# Changing a minibinder against a Flavobacteriales VCBS repeat-containing protein

The target is a VCBS repeat-containing protein from a Flavobacteriales bacterium, possibly just one domain of it.

Target sequence: MDLDTESTSASIDQYLAEEFVDSLKVGRSRLNSVMLKQVRTTDSVYVQLVFRSKEKRAWVDRNNSTWLKDGISGLHAELADFNNDGYKDVTFISATAARGANEVRRLFIYDPLSDQLRFITNSMNYPNLRYNPKLKCIDGLRVYGGSATEFLRLQGDSLFMFATVDLGEGVVVTTYDADPKGQVIHQDATYEGGYIRFDNYSPLEVLEGDW

Starting minibinder: MSEINRRARARARRIAAELKERIGSESYTIRIGPPPITRDGEQYILIEVTVVSDDGDEVEETVEIPLAELER

Predicted starting complex, target first:
Amino acid sequence: MDLDTESTSASIDQYLAEEFVDSLKVGRSRLNSVMLKQVRTTDSVYVQLVFRSKEKRAWVDRNNSTWLKDGISGLHAELADFNNDGYKDVTFISATAARGANEVRRLFIYDPLSDQLRFITNSMNYPNLRYNPKLKCIDGLRVYGGSATEFLRLQGDSLFMFATVDLGEGVVVTTYDADPKGQVIHQDATYEGGYIRFDNYSPLEVLEGDW
Amino acid sequence: MSEINRRARARARRIAAELKERIGSESYTIRIGPPPITRDGEQYILIEVTVVSDDGDEVEETVEIPLAELER
């Protein structure tokens, strides 16, 4: 006699730890919704993502996907306009490294043409992603033995790093638009500091406040 | 285990509905704390519900539910 595996298996080996829901802000206001469920199993943690559209009188699934996640952090879901198109996009923490100093996120951009979320395939390559309102881009901070502020733009379903401010033994500012190997546009070996996040790479401006 | 989680989730969603009505938001976060706390020899699960208004104001409710209550 075989047991019913639908409910029983999920019930025994799975635990819903966190749920984030929005039906107001994401994508088309009041016409889209997103649900993120962080589910803990015996061996893993994953995030279930459901993105929906309101069509006539019913919600219709547009995206239904599952993503592995570490078990250390919560979702820390964020809704923001990362690509400056006036629609709110979705991100959540996928993993942490360096004892939490390098949080990596999965980033999903709302695409109004398809009415779907589009996964940015390399978002986890750039720790500590945020929207940079000064440059109207995305930036990140990589912590190692110093730090690097990485300035990014969206190109299709990927992030492109177009500038960095690397702070180690001094500061080095590099851009990549003209030369994919990088062009150093400023350096100062006397610049002192450890973990500094920059809000601008030319001129150098330090990001003030909590980041 | 699944019945406990399902009942805790149901309680959390009721709390979220009450908070959303009070502040008029459609966004909420529910967290269920996996290590239970112990008080007077009884275990409790901690549930946190956060609702955020469009203006960024947060209202948070925390509830401790006896495990025995969720096992019924």
């Amino acid at each position: 006699m075989d047991l019913d595996t639908e409910s029983t298996s999920a019930s025994i080996d799975q635990y819903l730890a966190e749920e984030f829901v929005d039906s107001l802000k994401v994508g088309r206001s009041r016409l889209n919704s997103v649900m993120l469920k962080q589910v803990r199993t015996t061996d893993s943690v994953y995030v279930q993502l459901v993105f929906r559209s309101k069509e006539k009188r019913a919600w219709v699934d547009r995206n239904n996907s599952t993503w592995l996640k570490d078990g250390i952090s919560g979702l820390h879901a964020e809704l923001a306009d990362f690509n400056n198109d006036g629609y709110k996009d979705v991100t959540f923490i996928s993993a942490t490294a360096a004892r939490g100093a390098n949080e990596v996120r999965r980033l999903f951009i709302y695409d109004p043409l398809s009415d779907q979320l589009r996964f940015i395939t390399n978002s986890m390559n750039y720790p500590n992603l945020r929207y940079n309102p000064k440059l109207k881009c995305i930036d990140g901070l990589r912590v190692y033995g110093g730090s690097a502020t990485e300035f990014l733009r969206l190109q299709g379903d990927s992030l492109f790093m177009f500038a960095t401010v690397d702070l180690g033994e001094g500061v080095v500012v590099t851009t990549y638009d003209a030369d994919p190997k990088g062009q150093v546009i400023h350096q100062d070996a006397t610049y002192e500091g450890g973990y500094i996040r920059f809000d601008n790479y030319s001129p150098l401006e330090v990001l003030e406040g909590d980041w | 285990m699944s019945e406990i989680n399902r009942r805790a989730r149901a309680r959390a969603r009721r709390i979220a509905a009450e908070l959303k009505e009070r502040i008029g938001s459609e966004s909420y976060t529910i967290r269920i704390g996996p290590p239970p706390i112990t008080r007077d020899g009884e275990q409790y699960i901690l549930i946190e519900v956060t609702v955020v208004s469009d203006d960024g104001d947060e209202v948070e409710e925390t509830v401790e539910i006896p495990l025995a209550e969720l096992e019924r």

Every complex described here is a computer model, and every binding outcome is a prediction drawn from those models, not a measurement.

## Step 1: S27K

S27K is predicted to impair binding severely compared with the parent, the best design so far, which here is the starting one. Ser27, in the binder's first strand, lies against the target's Asp22 and hydrogen-bonds to it. A lysine might seem a natural partner for that carboxylate, but the variant finds no reliable placement on the target. Perhaps a positive charge is unwelcome so near the target's Lys25.

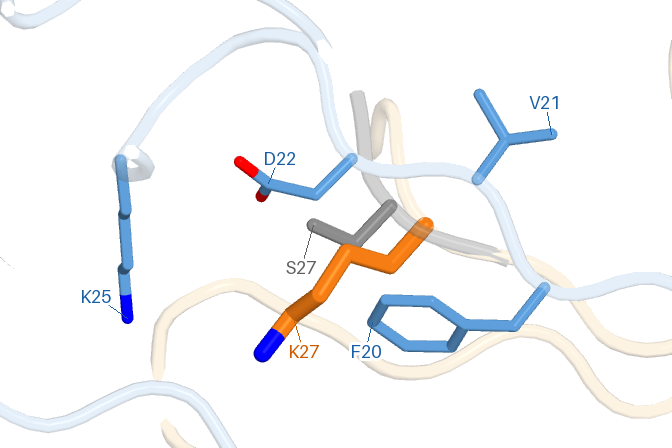
S27K near the target's Phe20, Val21, Asp22 and Lys25, with the old side chain gray, the new one orange and target residues blue. Throughout, dashed lines are the polar contacts of just the one model drawn; a bond that most other predictions lack is treated as absent in the text.

## Step 2: R31D

Further along the same strand, R31D is expected to hurt. The binder's Arg31 rests on the target's Glu18 and forms a salt bridge with it. Aspartate would put a negative charge opposite that glutamate, turning attraction into repulsion, which may be why the modeled complex becomes uncertain.

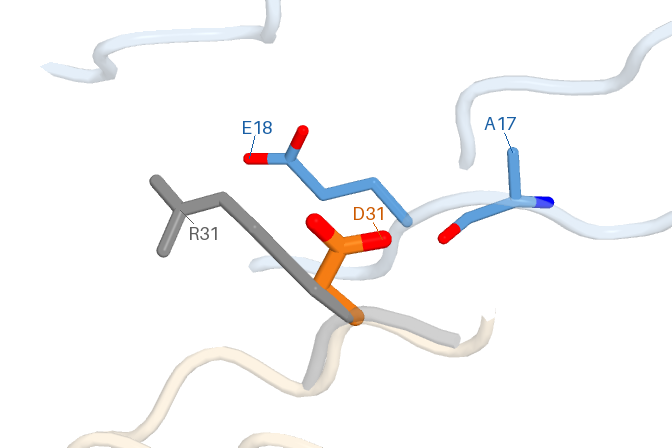
R31D beside the target's Ala17 and Glu18, with the variant laid onto the parent's pose.

## Step 3: I32Q

The change I32Q is predicted to impair binding. The binder's Ile32 makes a backbone-to-backbone hydrogen bond with the target's Ala17, part of a ladder pairing the two strands. Glutamine has the same backbone groups, yet no dependable arrangement emerges. One inference is that isoleucine, branched at its beta carbon, helps hold the strand extended.

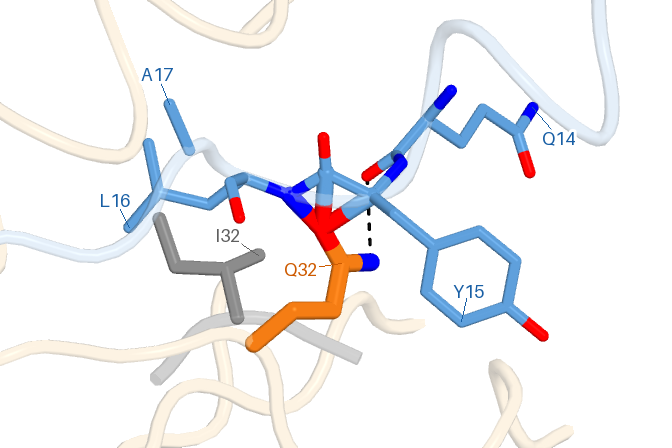
I32Q with the target's Gln14, Tyr15, Leu16 and Ala17.

## Step 4: I32L

Leucine at the same position, I32L, is also expected to hurt. Leu32 sits against the target's Ala17, but the backbone hydrogen bond is gone and the binder shifts. Its Glu26 loses hold of the target's Ser23 and Leu24, while its Asp54 gains a salt bridge with the target's Arg30. Leucine is as large and as greasy as isoleucine, so the position of the branch seems to matter.

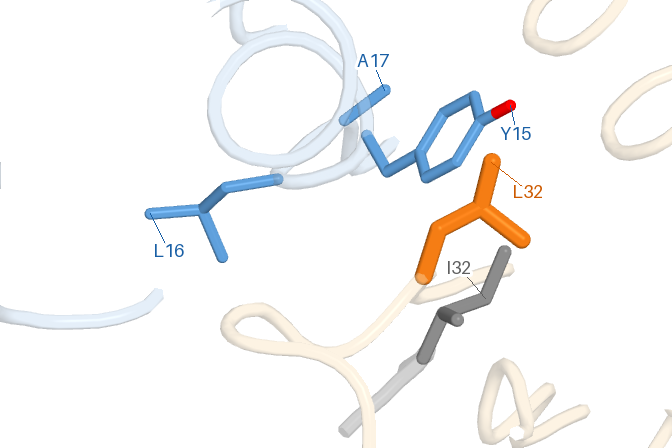
I32L with the target's Tyr15, Leu16 and Ala17.

## Step 5: R31N

R31N is predicted to impair binding. The short, neutral asparagine only grazes the target's Ala17 and Glu18, and the salt bridge disappears. The binder moves, losing the contact of its Pro34 with the target's Tyr15, and its first helix picks up contacts with the target's Gln14, Tyr15 and Lys37. Together with R31D, this suggests that avoiding repulsion is not enough, and that arginine's reach and charge contribute.

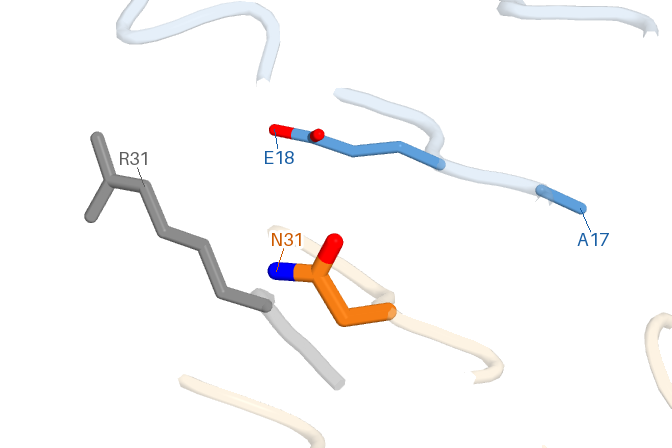
R31N beside the target's Ala17 and Glu18.

## Step 6: Y28L

With Y28L, the change is expected to hurt binding. The binder's Tyr28 hydrogen-bonds to the target's Glu19, lies on Val21 and pairs with the Val21 backbone. Leucine offers neither the broad ring nor the hydroxyl, and the model cannot place the variant with any certainty. This one change cannot tell us which feature matters more.

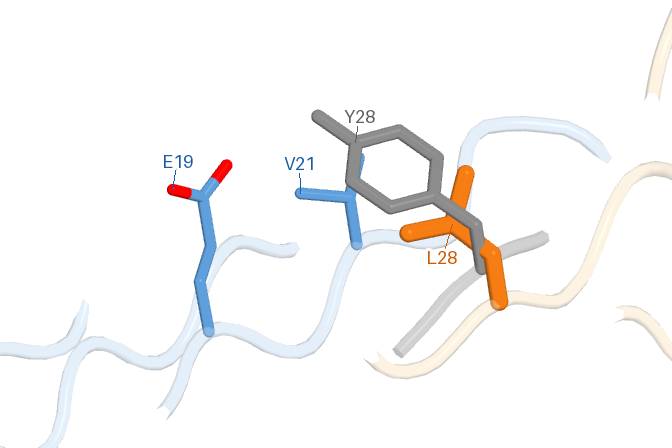
Y28L near the target's Glu19 and Val21, with the variant laid onto the parent's pose.

## Step 7: T29K

T29K leaves predicted binding about where it was, and the parent stays. The binder's Thr29 leans on the target's Glu18, whereas lysine merely brushes Glu19 and Phe20 and forms no salt bridge. Elsewhere, the binder's Tyr28 settles onto the target's Glu19 and its Asp54 pairs with Arg30, while its Glu26 and Pro34 lose contacts. These gains and losses may roughly cancel.

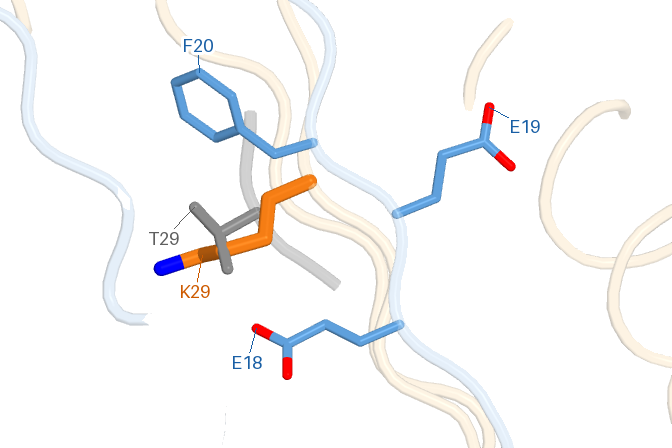
T29K with the target's Glu18, Glu19 and Phe20.

## Step 8: I32R

Arginine in place of Ile32, I32R, is expected to hurt. Where the parent pairs its backbone with the target's Ala17, the variant has no well-defined position at all. Polar, hydrophobic and charged replacements have now all fallen short. None is beta-branched, which fits the idea that isoleucine supports the shape of the strand.

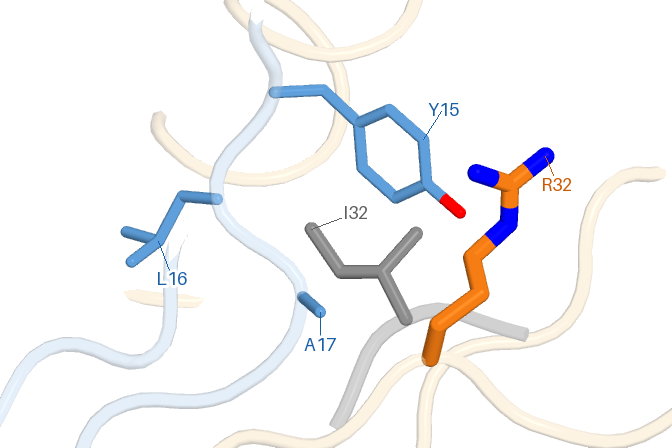
I32R with the target's Tyr15, Leu16 and Ala17.

## Step 9: R13P

In the binder's first helix, R13P is predicted to impair binding. Arg13 forms a salt bridge with the target's Glu19 but also sits near the like charge of the target's Lys37. With proline, the model no longer settles on a trustworthy complex. Proline lacks the amide hydrogen that a helix needs, so a distorted helix is a likely cause, quite apart from the lost charge.

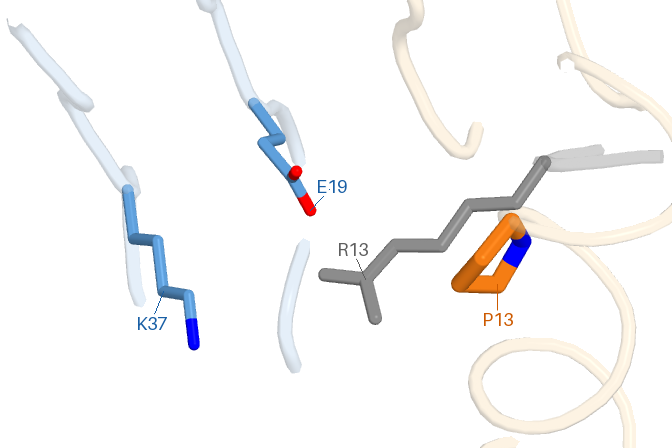
R13P near the target's Glu19 and Lys37, with the variant laid onto the parent's pose.

## Step 10: R14A

Next door, R14A is expected to make little difference and is not kept. Neither arginine nor alanine at this helix position makes lasting contact with the target. The binder does shift: its Glu26 gains a backbone hydrogen bond to the target's Ser23, its Ile32 meets Ala17, and its Pro34 leaves Tyr15.

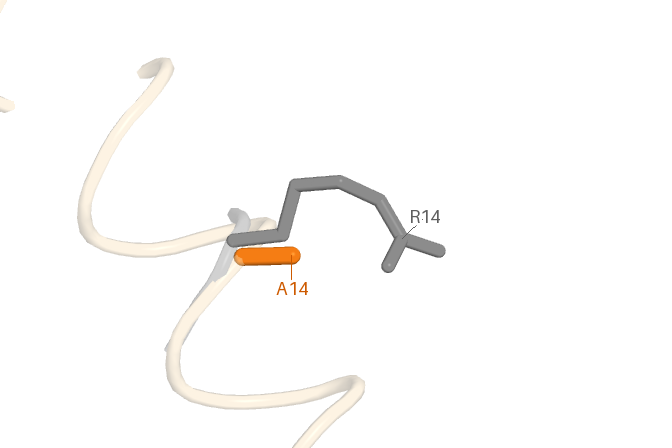
R14A, with the parent laid onto the new pose and no target residue near enough to draw.

## Step 11: N5S

Predicted binding is essentially unchanged by N5S, so the parent stays. Asn5, early in the binder's first helix, lies against the target's Tyr15 and Leu16 and hydrogen-bonds to the Leu16 backbone. Serine gives all this up and only skims the target's Ala17. The binder's Arg9, Glu26 and Ile32 gain contacts, while its Pro34 loses one. The asparagine's hydrogen bond appears dispensable here.

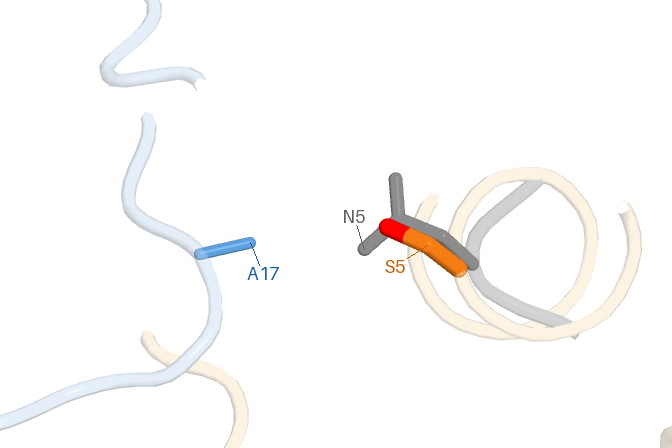
N5S beside the target's Ala17, with the parent laid onto the new pose.

## Step 12: S27Q

S27Q is predicted to improve binding greatly, and the variant becomes the new parent. Like serine, Gln27 touches the target's Asp22 and hydrogen-bonds to it, but the longer side chain also lies across the target's Phe20. On either side, the binder's Glu26 gains a backbone hydrogen bond to the target's Ser23 and its Tyr28 settles onto Glu19. Its Met1 also reaches the target's Tyr15.

Lysine is long too, so length alone cannot be the explanation. The site seems to prefer a neutral amide that can cover the aromatic ring while still bonding to the carboxylate.

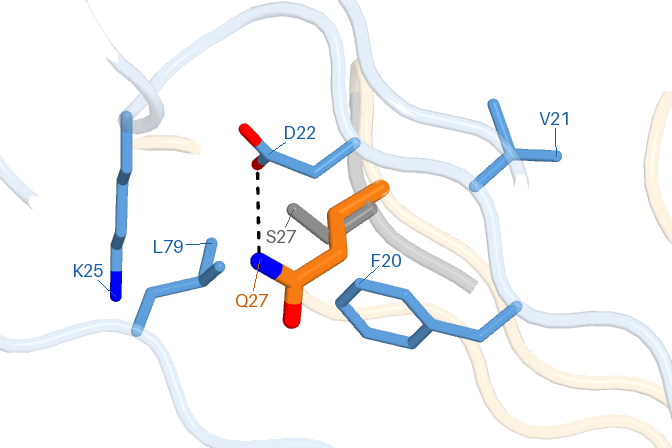
S27Q among the target's Phe20, Val21, Asp22, Lys25 and Leu79.

## Step 13: N5L

Made on the parent carrying Gln27, N5L is expected to hurt. Leucine still touches the target's Leu16 but loses Tyr15 and the hydrogen bond. The binder shifts, and its Arg9 leaves Leu16 for the like-charged Lys37 of the target. Its Met1 and Thr29 also lose contacts, though its Arg31 gains one with Tyr15. Serine dropped the same hydrogen bond without a predicted cost, albeit on the earlier parent, so the likelier trouble is a bulkier, nonpolar side chain displacing the helix.

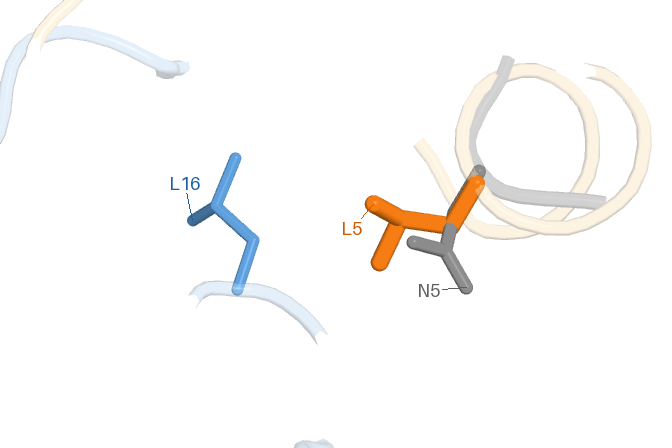
N5L beside the target's Leu16, with the parent laid onto the new pose.

## Step 14: R13L

R13L is predicted to improve binding and is carried forward with Gln27. Leu13 makes only glancing contact with the target's Glu19, so both the salt bridge and the unfavorable approach to Lys37 vanish from this position. The binder's Arg9, one helical turn away, takes over the bridge to Glu19, though it too comes near Lys37.

With so similar a set of charge pairs, the contacts do not fully explain the gain. One arginine may serve this patch better than two crowded together, and leucine, unlike proline, sits comfortably in a helix.

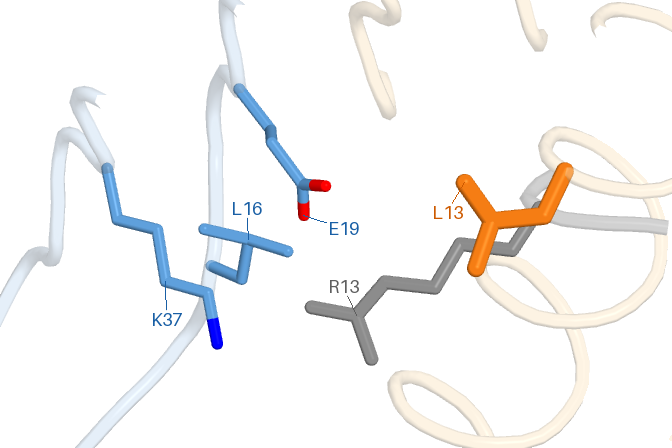
R13L near the target's Leu16, Glu19 and Lys37.

## Step 15: R72A

R72A is expected neither to help nor to hurt, and the parent stands. This is the binder's C-terminal residue, in a loop, and neither side chain engages the target in any sustained way.

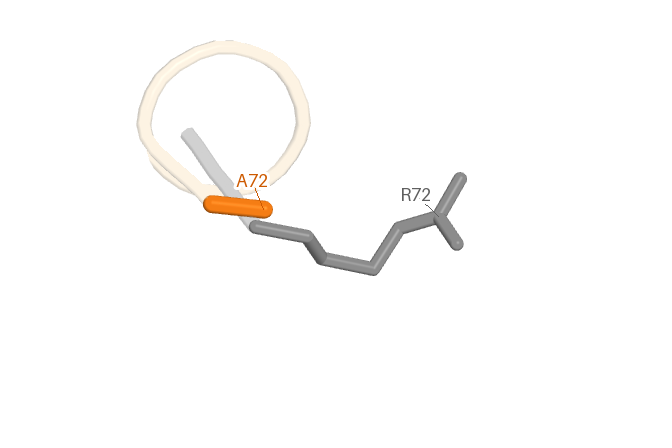
R72A, with no target residue near enough to draw.

## The design with S27Q and R13L

The best design carries S27Q and R13L. Its interface is modeled with confidence, and it is predicted to bind far better than the starting design.

Final sequence: MSEINRRARARALRIAAELKERIGSEQYTIRIGPPPITRDGEQYILIEVTVVSDDGDEVEETVEIPLAELER

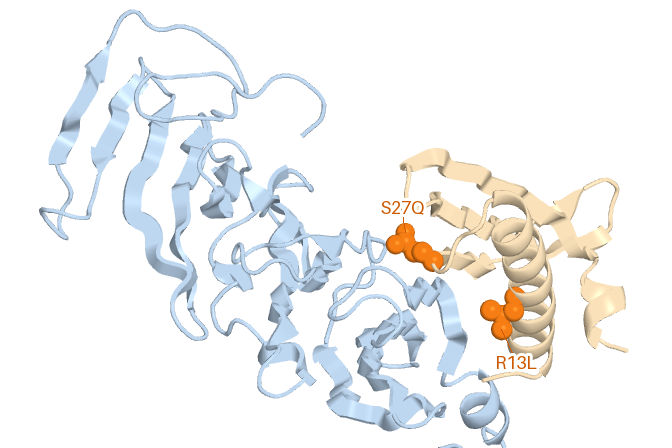
The whole final complex, with the target pale blue, the binder pale orange and the side chains changed by S27Q and R13L as orange spheres.

## What this target wants from a binder

The predictions favor a binder strand paired along the target's strand, with backbone hydrogen bonds from binder positions 28, 30 and 32 to the target's Val21, Glu19 and Ala17. On that strand, they favor a neutral glutamine at 27 for the target's Phe20 and Asp22, tyrosine at 28 for Glu19 and Val21, arginine at 31 for Glu18, and beta-branched isoleucine at 32. At the two ends, the binder's Glu26 and Asp54 meet the target's Leu24 and its Pro34 meets Tyr15, although none of these was varied.

In the helix, the models prefer a small polar residue at 5, beside the target's Tyr15 and Leu16, and leucine at 13, with the binder's Arg9 supplying the charge for Glu19. Positions 14, 29 and 72 tolerate the one replacement tried at each.

The predictions argue against lysine at 27 above all. They also disfavor leucine at 5 or 28, proline at 13, aspartate or asparagine at 31, and glutamine, leucine or arginine at 32.